# Reading a nanobody interface on a DUF4143 domain-containing protein

The surface covered here is a mixed one. Its centre is a run of strand residues, mostly nonpolar, with an exposed phenylalanine, a proline and a methionine close together. Beside them lies a loop carrying a lysine next to an aspartate, and on the far side two helices add a small alanine and a glutamate. A binder therefore meets a greasy middle with charge at its edge.

The target is a bacterial DUF4143 domain-containing protein, and the binder is a nanobody. Every structure and every binding outcome below is a computer prediction; none has been measured in the laboratory. Residues are numbered sequentially along each chain as shown.

Target sequence: MGIENFNNLLAHPVVGGSWEGFVIENIMSVAPARMQPYFYRSAGGAEADLILEFADGKKWAIEIKRNSAPSLSKGFYIACEDIQPDKRFVIYSGKDTFPMGDGVIATSLNAVMEEIMNY

Starting nanobody: QVQLVESGGGLVQAGGSLRLSCAASGSSISDYTMGWYRQAPGKQRDFLAVITSEGRTHYADSVKGRFTISRDNAKNTAYLQMNSLKVEDTAVYYCAAIKAGSLTTEYWGQGTQVTVSS

A model of the two together, with the target as the first chain:
């Protein structure tokens, strides 16, 4: 399993200056105690930009897209099959919330942050 | 809660048009984002189009320019106008409603079959 620690990701200069880094930093600003962030990759082609693991063992999988037209990658679908997360999101640059299929919700960064704060 | 029933499916020749309807009951759709999705056997459910309670639309690239989502809140109904149909559009088409501002409250119809013959 190709799970890499979020602390290594946060220290990487590219993450600190990117949309992805901005999203992750904002999510961590509202994170509950002992929530741990990861990213996920496997030899089988799985890719998830962000996995949140909560203290109760629940996991959320988050794909991070810059554009206003969200889409699902094959790698994200494979990652969700591997991880079986409790919630699945695509964070994009628009403000609207709608289902993408297979339990994935497209929504804004602010909406996901609010959901985390209500955890 | 909200119950959704799709209609208007059927057999159509490639290049033809079809209009799907999604009749809602139990609550007004005025507070809901309405969406259309499709699923072919053995495949994942694909997003096609949504229309928010405020009238903003989002389309999948595969149908943009060919499909048009609309809503009529007075009739409590959402529509999908499908033009220039292709054999690869063959699927079961589903309507969904998600309450505005909700990440968790969604309702699904039972689906209507669309078959496009060459």

In the starting model, binder residues Y37, F47, V50, I98 and W108 gather around target residues F98, P99 and M100. Y37 also hydrogen-bonds to the backbone of P99. Binder R56 forms a salt bridge with target D96 while sitting close to the like-charged K95, and binder H58 hydrogen-bonds to D96. Binder L103, in CDR3, reaches toward the helices, touching F89, T97, T107, A111 and E115. Each mutant below is compared with the template, meaning the best design so far.

## L to M at position 103

This CDR3 replacement is predicted to bind more tightly, and it becomes the template. L103 lies against target F89, T97, T107, A111 and E115. M103 keeps F89, T97 and E115, gives up T107 and A111, and adds I105. Elsewhere, binder Y37 loses its packing on P99 and M100. The contact list does not explain the gain, since it shows more lost than won.

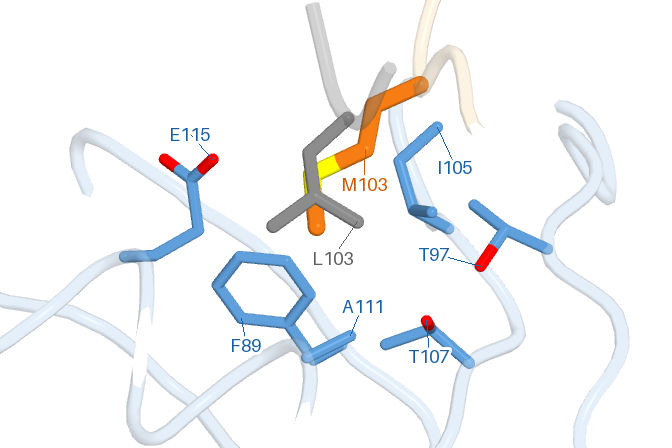
Close-up of L to M at position 103, with the old side chain gray, the new one orange and target residues F89, T97, I105, T107, A111 and E115 blue. These views use one predicted model apiece and draw its polar contacts as dashes; the text goes by what most predictions agree on, which may be fewer bonds.

## G to E at position 101

Computed binding goes down, so the template stays as it is. G101, in CDR3, only grazes target T97, and E101 finds no lasting partner on the target. Nearby, binder Y37 regains P99 and binder Q44 picks up a hydrogen bond to Y77, while M103 lets go of I105. A likely reason for the loss is that the new side chain brings a negative charge with nothing on the target to pair with it.

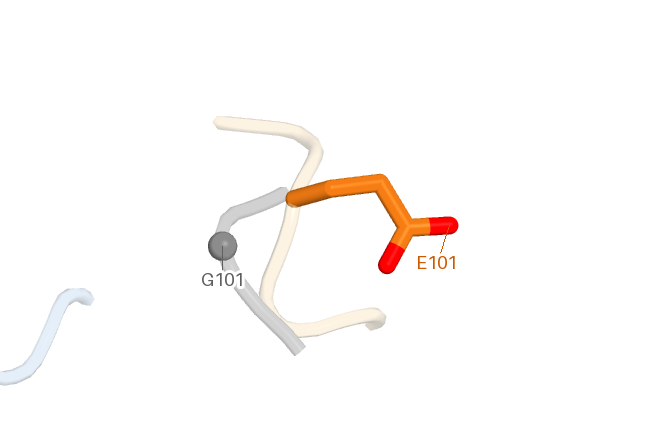
Close-up of G to E at position 101, where no target residue is close enough to be drawn.

## E to Y at position 54

The mutant scores below the template and is not carried forward. E54, in CDR2, lies at the fringe of target K95, a residue of opposite charge. Y54 makes no steady contact. Binder Y37 regains its packing on P99, but binder R56 no longer packs on D96. Losing a negative charge near K95 may be part of the cost.

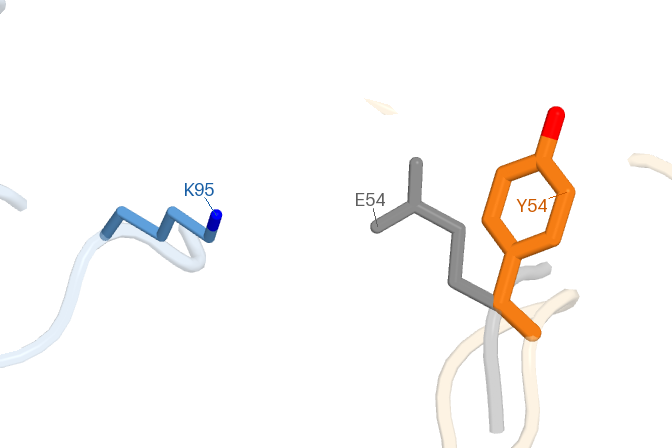
Close-up of E to Y at position 54, with target residue K95.

## R to Y at position 56, I to L at position 98, S to Y at position 102

Together, these three replacements bring a large predicted loss, and the template is kept. In it, CDR2 residue R56 holds a salt bridge with target D96, CDR3 residue I98 packs on P99, and S102 just reaches T97. The model cannot place the mutant reliably, so its new contacts cannot be read. Removing the positive charge that pairs with D96 is a plausible contributor, but nothing here separates the three changes.

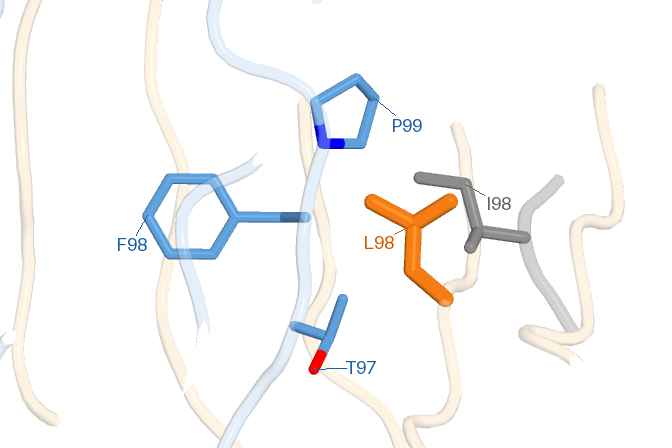
Close-up of I to L at position 98, with target residues T97, F98 and P99.

## I to M at position 98

A predicted gain follows this single CDR3 replacement, which joins the template. I98 touches only P99 on the target; M98 reaches F98, P99 and I105. The nanobody also settles in a somewhat different position: binder Y37 packs on P99 and M100 again, W108 gains G101, and M103 loses I105. The longer nonpolar side chain probably helps by covering more of the greasy strand surface, though the shift in position may contribute too.

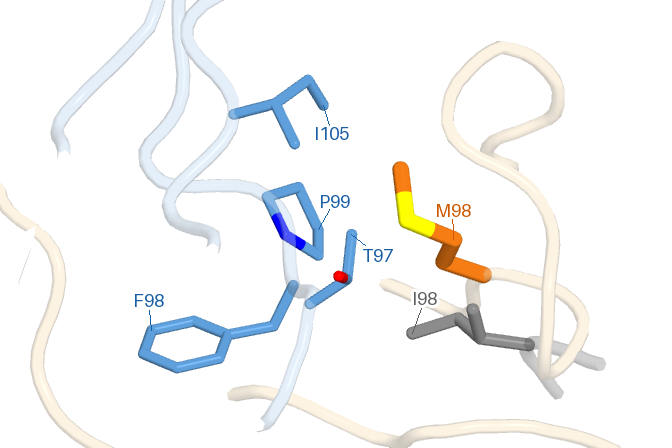
Close-up of I to M at position 98, with target residues T97, F98, P99 and I105.

## V to F at position 50

This mutant is predicted to bind more weakly, leaving the template unchanged. V50, in CDR2, packs on target F98. F50 keeps that contact and adds D96, yet the neighbours rearrange: binder H58 gives up D96 and F98 for S68, including a hydrogen bond to its backbone, and Y37 loses M100 while W108 gains P99. The bulk of the ring may disturb more than its added contact repays.

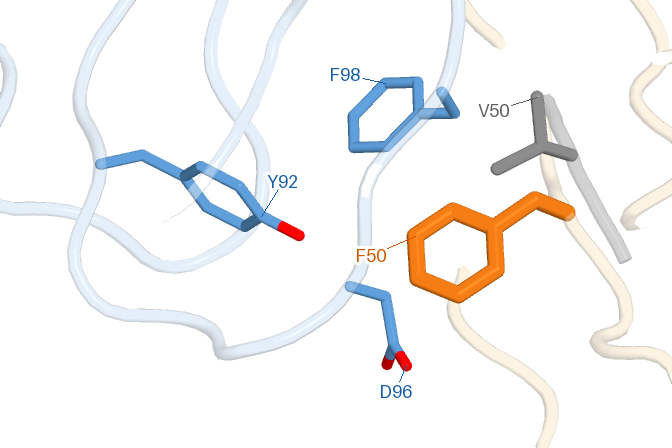
Close-up of V to F at position 50, with target residues Y92, D96 and F98.

## T to S at position 104

Predicted binding is essentially unchanged, and the template remains in place. Neither T104 nor S104, both in CDR3, keeps a steady contact with the target. Both are small and polar, so a flat result is unsurprising.

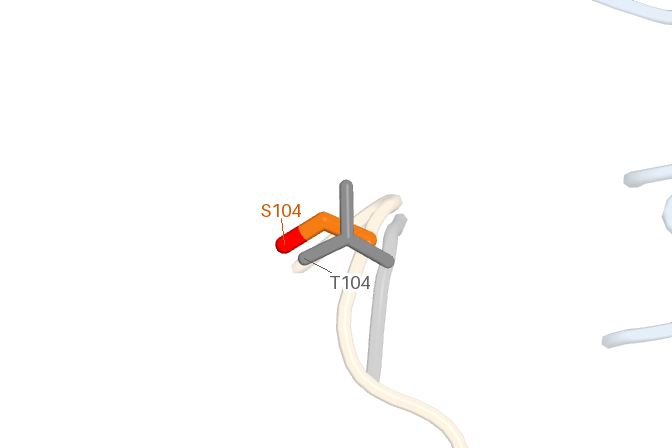
Close-up of T to S at position 104, where no target residue is close enough to be drawn.

## M to F at position 103

Here computed binding falls, and M103 stays. In the current template, M103 packs on target F89, T107, A111 and E115. F103 holds all four and adds T97, so the contacts alone do not account for the loss. One possibility is that a rigid aromatic ring suits this site less well than a flexible chain.

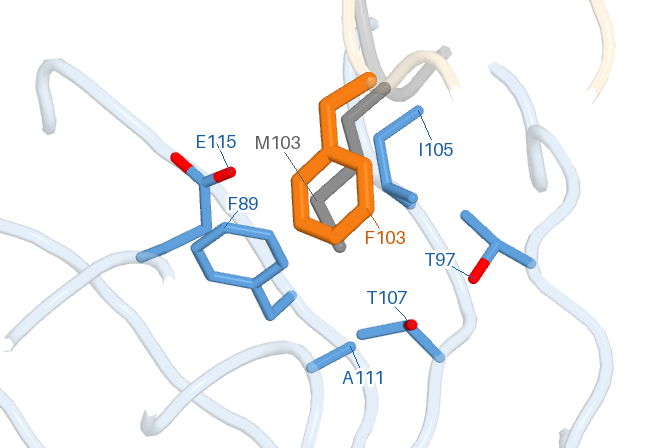
Close-up of M to F at position 103, with target residues F89, T97, I105, T107, A111 and E115.

## H to L at position 58, T to S at position 104, E to N at position 106

The triple mutant is predicted to bind more tightly and becomes the template. In CDR2, H58 hydrogen-bonds to target D96 and packs on D96 and F98; L58 trades D96 for Y92 and keeps F98. In CDR3, S104 only brushes I105, while N106 packs on P99, which E106 merely approached. Binder W108 gains P99 and M100 as Y37 loses M100. Since T to S at position 104 is neutral when tried alone, the gain more likely comes from position 58, position 106 or both, but they are not tested apart.

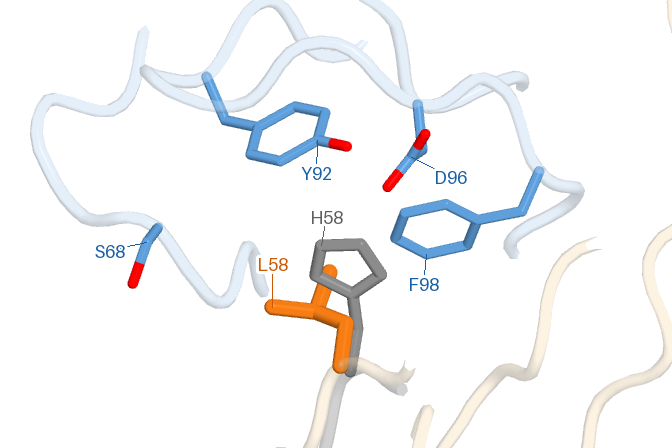
Close-up of H to L at position 58, with target residues S68, Y92, D96 and F98.

## M to R at position 98

The predicted loss is large, and the template keeps M98. That methionine packs on target T97, F98, P99 and I105. With R98, the model no longer gives a trustworthy placement, so no new contacts can be described. Putting a positive charge against a mostly nonpolar patch is the likely problem.

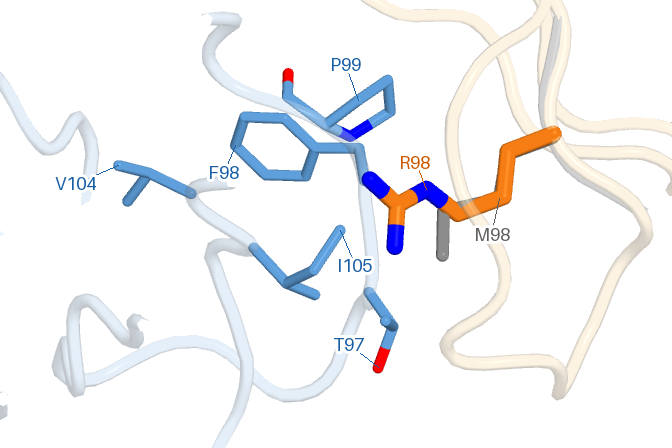
Close-up of M to R at position 98, with the mutant laid onto the earlier design's pose and target residues T97, F98, P99, V104 and I105.

## V to T at position 50, R to Y at position 56, S to G at position 104

This combination scores far below the template and is dropped. Before the change, binder V50 packs on target F98, R56 packs on K95 and pairs with D96, and S104 skims I105. Again the mutant has no dependable placement. Loss of the R56 charge is a reasonable suspect, as it also is in the earlier combination containing R to Y, but neither mutant isolates it.

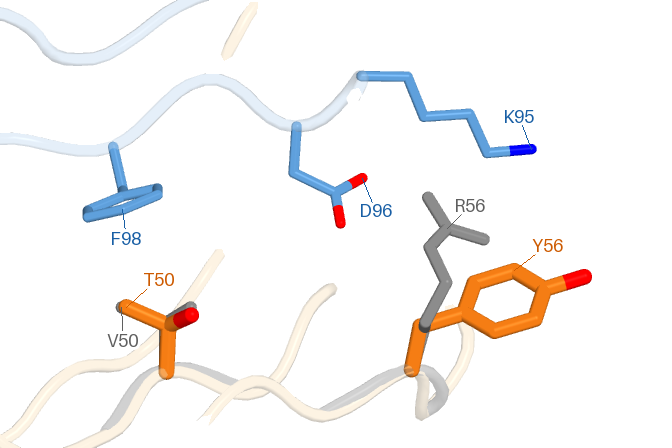
Close-up of V to T at position 50 and R to Y at position 56, with the mutant laid onto the earlier design's pose and target residues K95, D96 and F98.

## M to L at position 103

Returning leucine to this position leaves predicted binding about level, and M103 is retained. Both side chains pack on target F89, T107, A111 and E115. They are nonpolar and similar in size, which fits the result. The earlier advantage of methionine may therefore depend on the surrounding sequence.

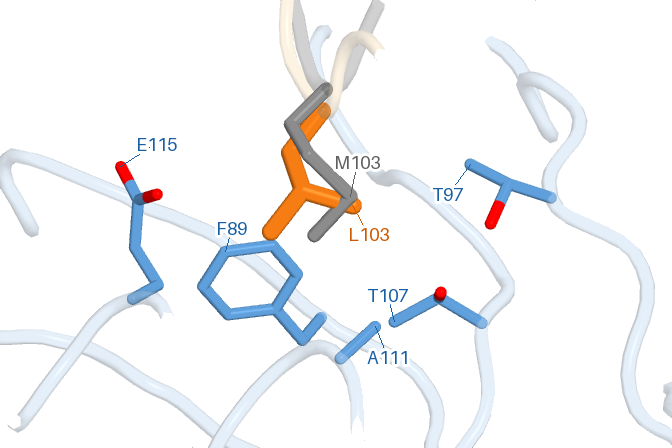
Close-up of M to L at position 103, with target residues F89, T97, T107, A111 and E115.

## M to Y at position 103

The mutant is predicted to bind more weakly, so the template does not change. Y103 keeps target A111 and E115 and gains T97, but loses F89 and T107; binder Y37 gains M100. Tyrosine's bulkier, more polar side chain appears to suit this site less well than methionine.

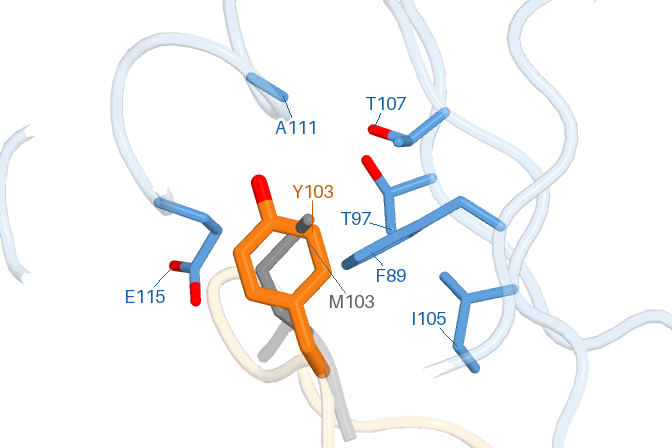
Close-up of M to Y at position 103, with target residues F89, T97, I105, T107, A111 and E115.

## V to K at position 50

No clear change is predicted, and V50 remains. K50 still packs on target F98 and adds a salt bridge with D96, while binder L58 loses Y92. The new charge pairing may be offset by that loss.

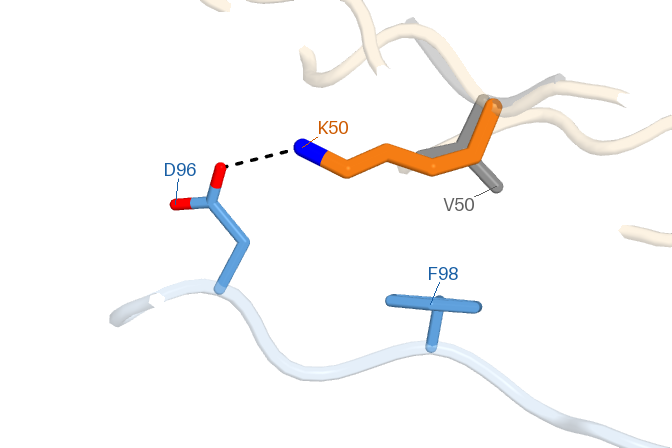
Close-up of V to K at position 50, with target residues D96 and F98.

## L to K at position 58, M to L at position 98, M to L at position 103

Made together, these replacements give a predicted loss, and none is kept. K58 retains target Y92 and F98 and hydrogen-bonds to the backbone of S68. L98 keeps T97, F98 and P99 but drops I105, and L103 holds the same contacts as M103. Because M to L at position 103 is neutral alone, suspicion falls on positions 58 and 98, without deciding between them.

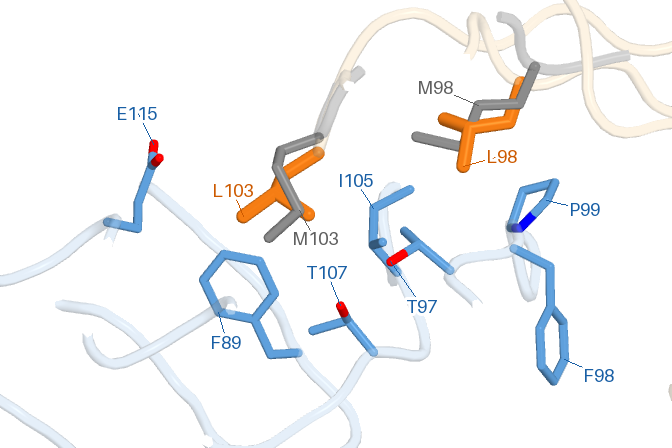
Close-up of M to L at positions 98 and 103, with target residues F89, T97, F98, P99, I105, T107 and E115.

## A to G at position 96

Predicted binding holds steady, and the template is unchanged. A96, in CDR3, only skirts target P99, and G96 has no steady contact. Binder Y37 gains M100 while W108 loses it. So small a change at the margin gives little reason to expect a difference.

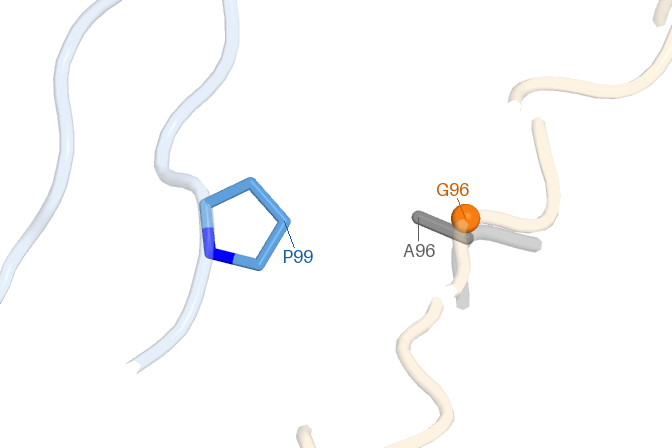
Close-up of A to G at position 96, with target residue P99.

## The best design

The best design carries L58, M98, M103, S104 and N106, and scores far above the starting nanobody in the predictions.

Final nanobody: QVQLVESGGGLVQAGGSLRLSCAASGSSISDYTMGWYRQAPGKQRDFLAVITSEGRTLYADSVKGRFTISRDNAKNTAYLQMNSLKVEDTAVYYCAAMKAGSMSTNYWGQGTQVTVSS

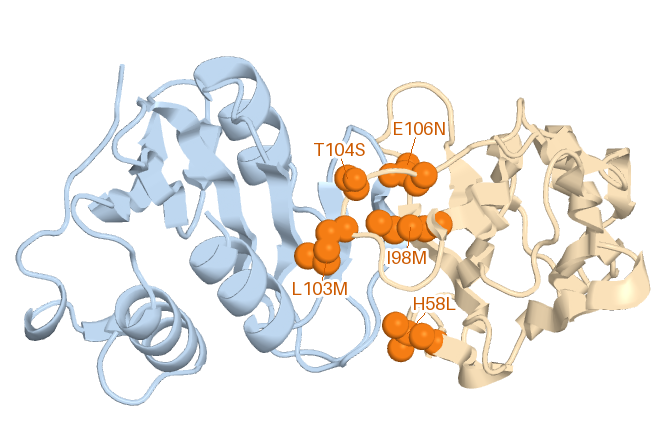
The whole final complex, with the target pale blue, the binder pale orange and the side chains that differ from the start shown as orange spheres.

## What this target wants from a binder

The predictions favor a nonpolar CDR3 centred on position 98, facing target T97, F98, P99 and I105. Methionine does best there; arginine is a large setback. Leucine at 98 appears only in losing combinations, so its own effect is unknown. At position 103, facing F89 and the helices, methionine or leucine is favored over phenylalanine or tyrosine.

In CDR2, position 50 accepts valine or lysine against F98, while phenylalanine is disfavored. Leucine at 58 belongs to a winning combination and lysine to a losing one, which leans toward a nonpolar side chain beside Y92 and F98 without proving it. Keeping R56 opposite D96 is prudent, since both mutants that lose it fall far behind, though always with other changes.

Around this core, Y37, F47 and W108 rest on the F98, P99 and M100 surface and are untested here. Glutamate at 101 and tyrosine at 54 are best avoided, while positions 96 and 104 tolerate the small replacements tried alone. Asparagine at 106 remains promising, its own share of the gain unresolved.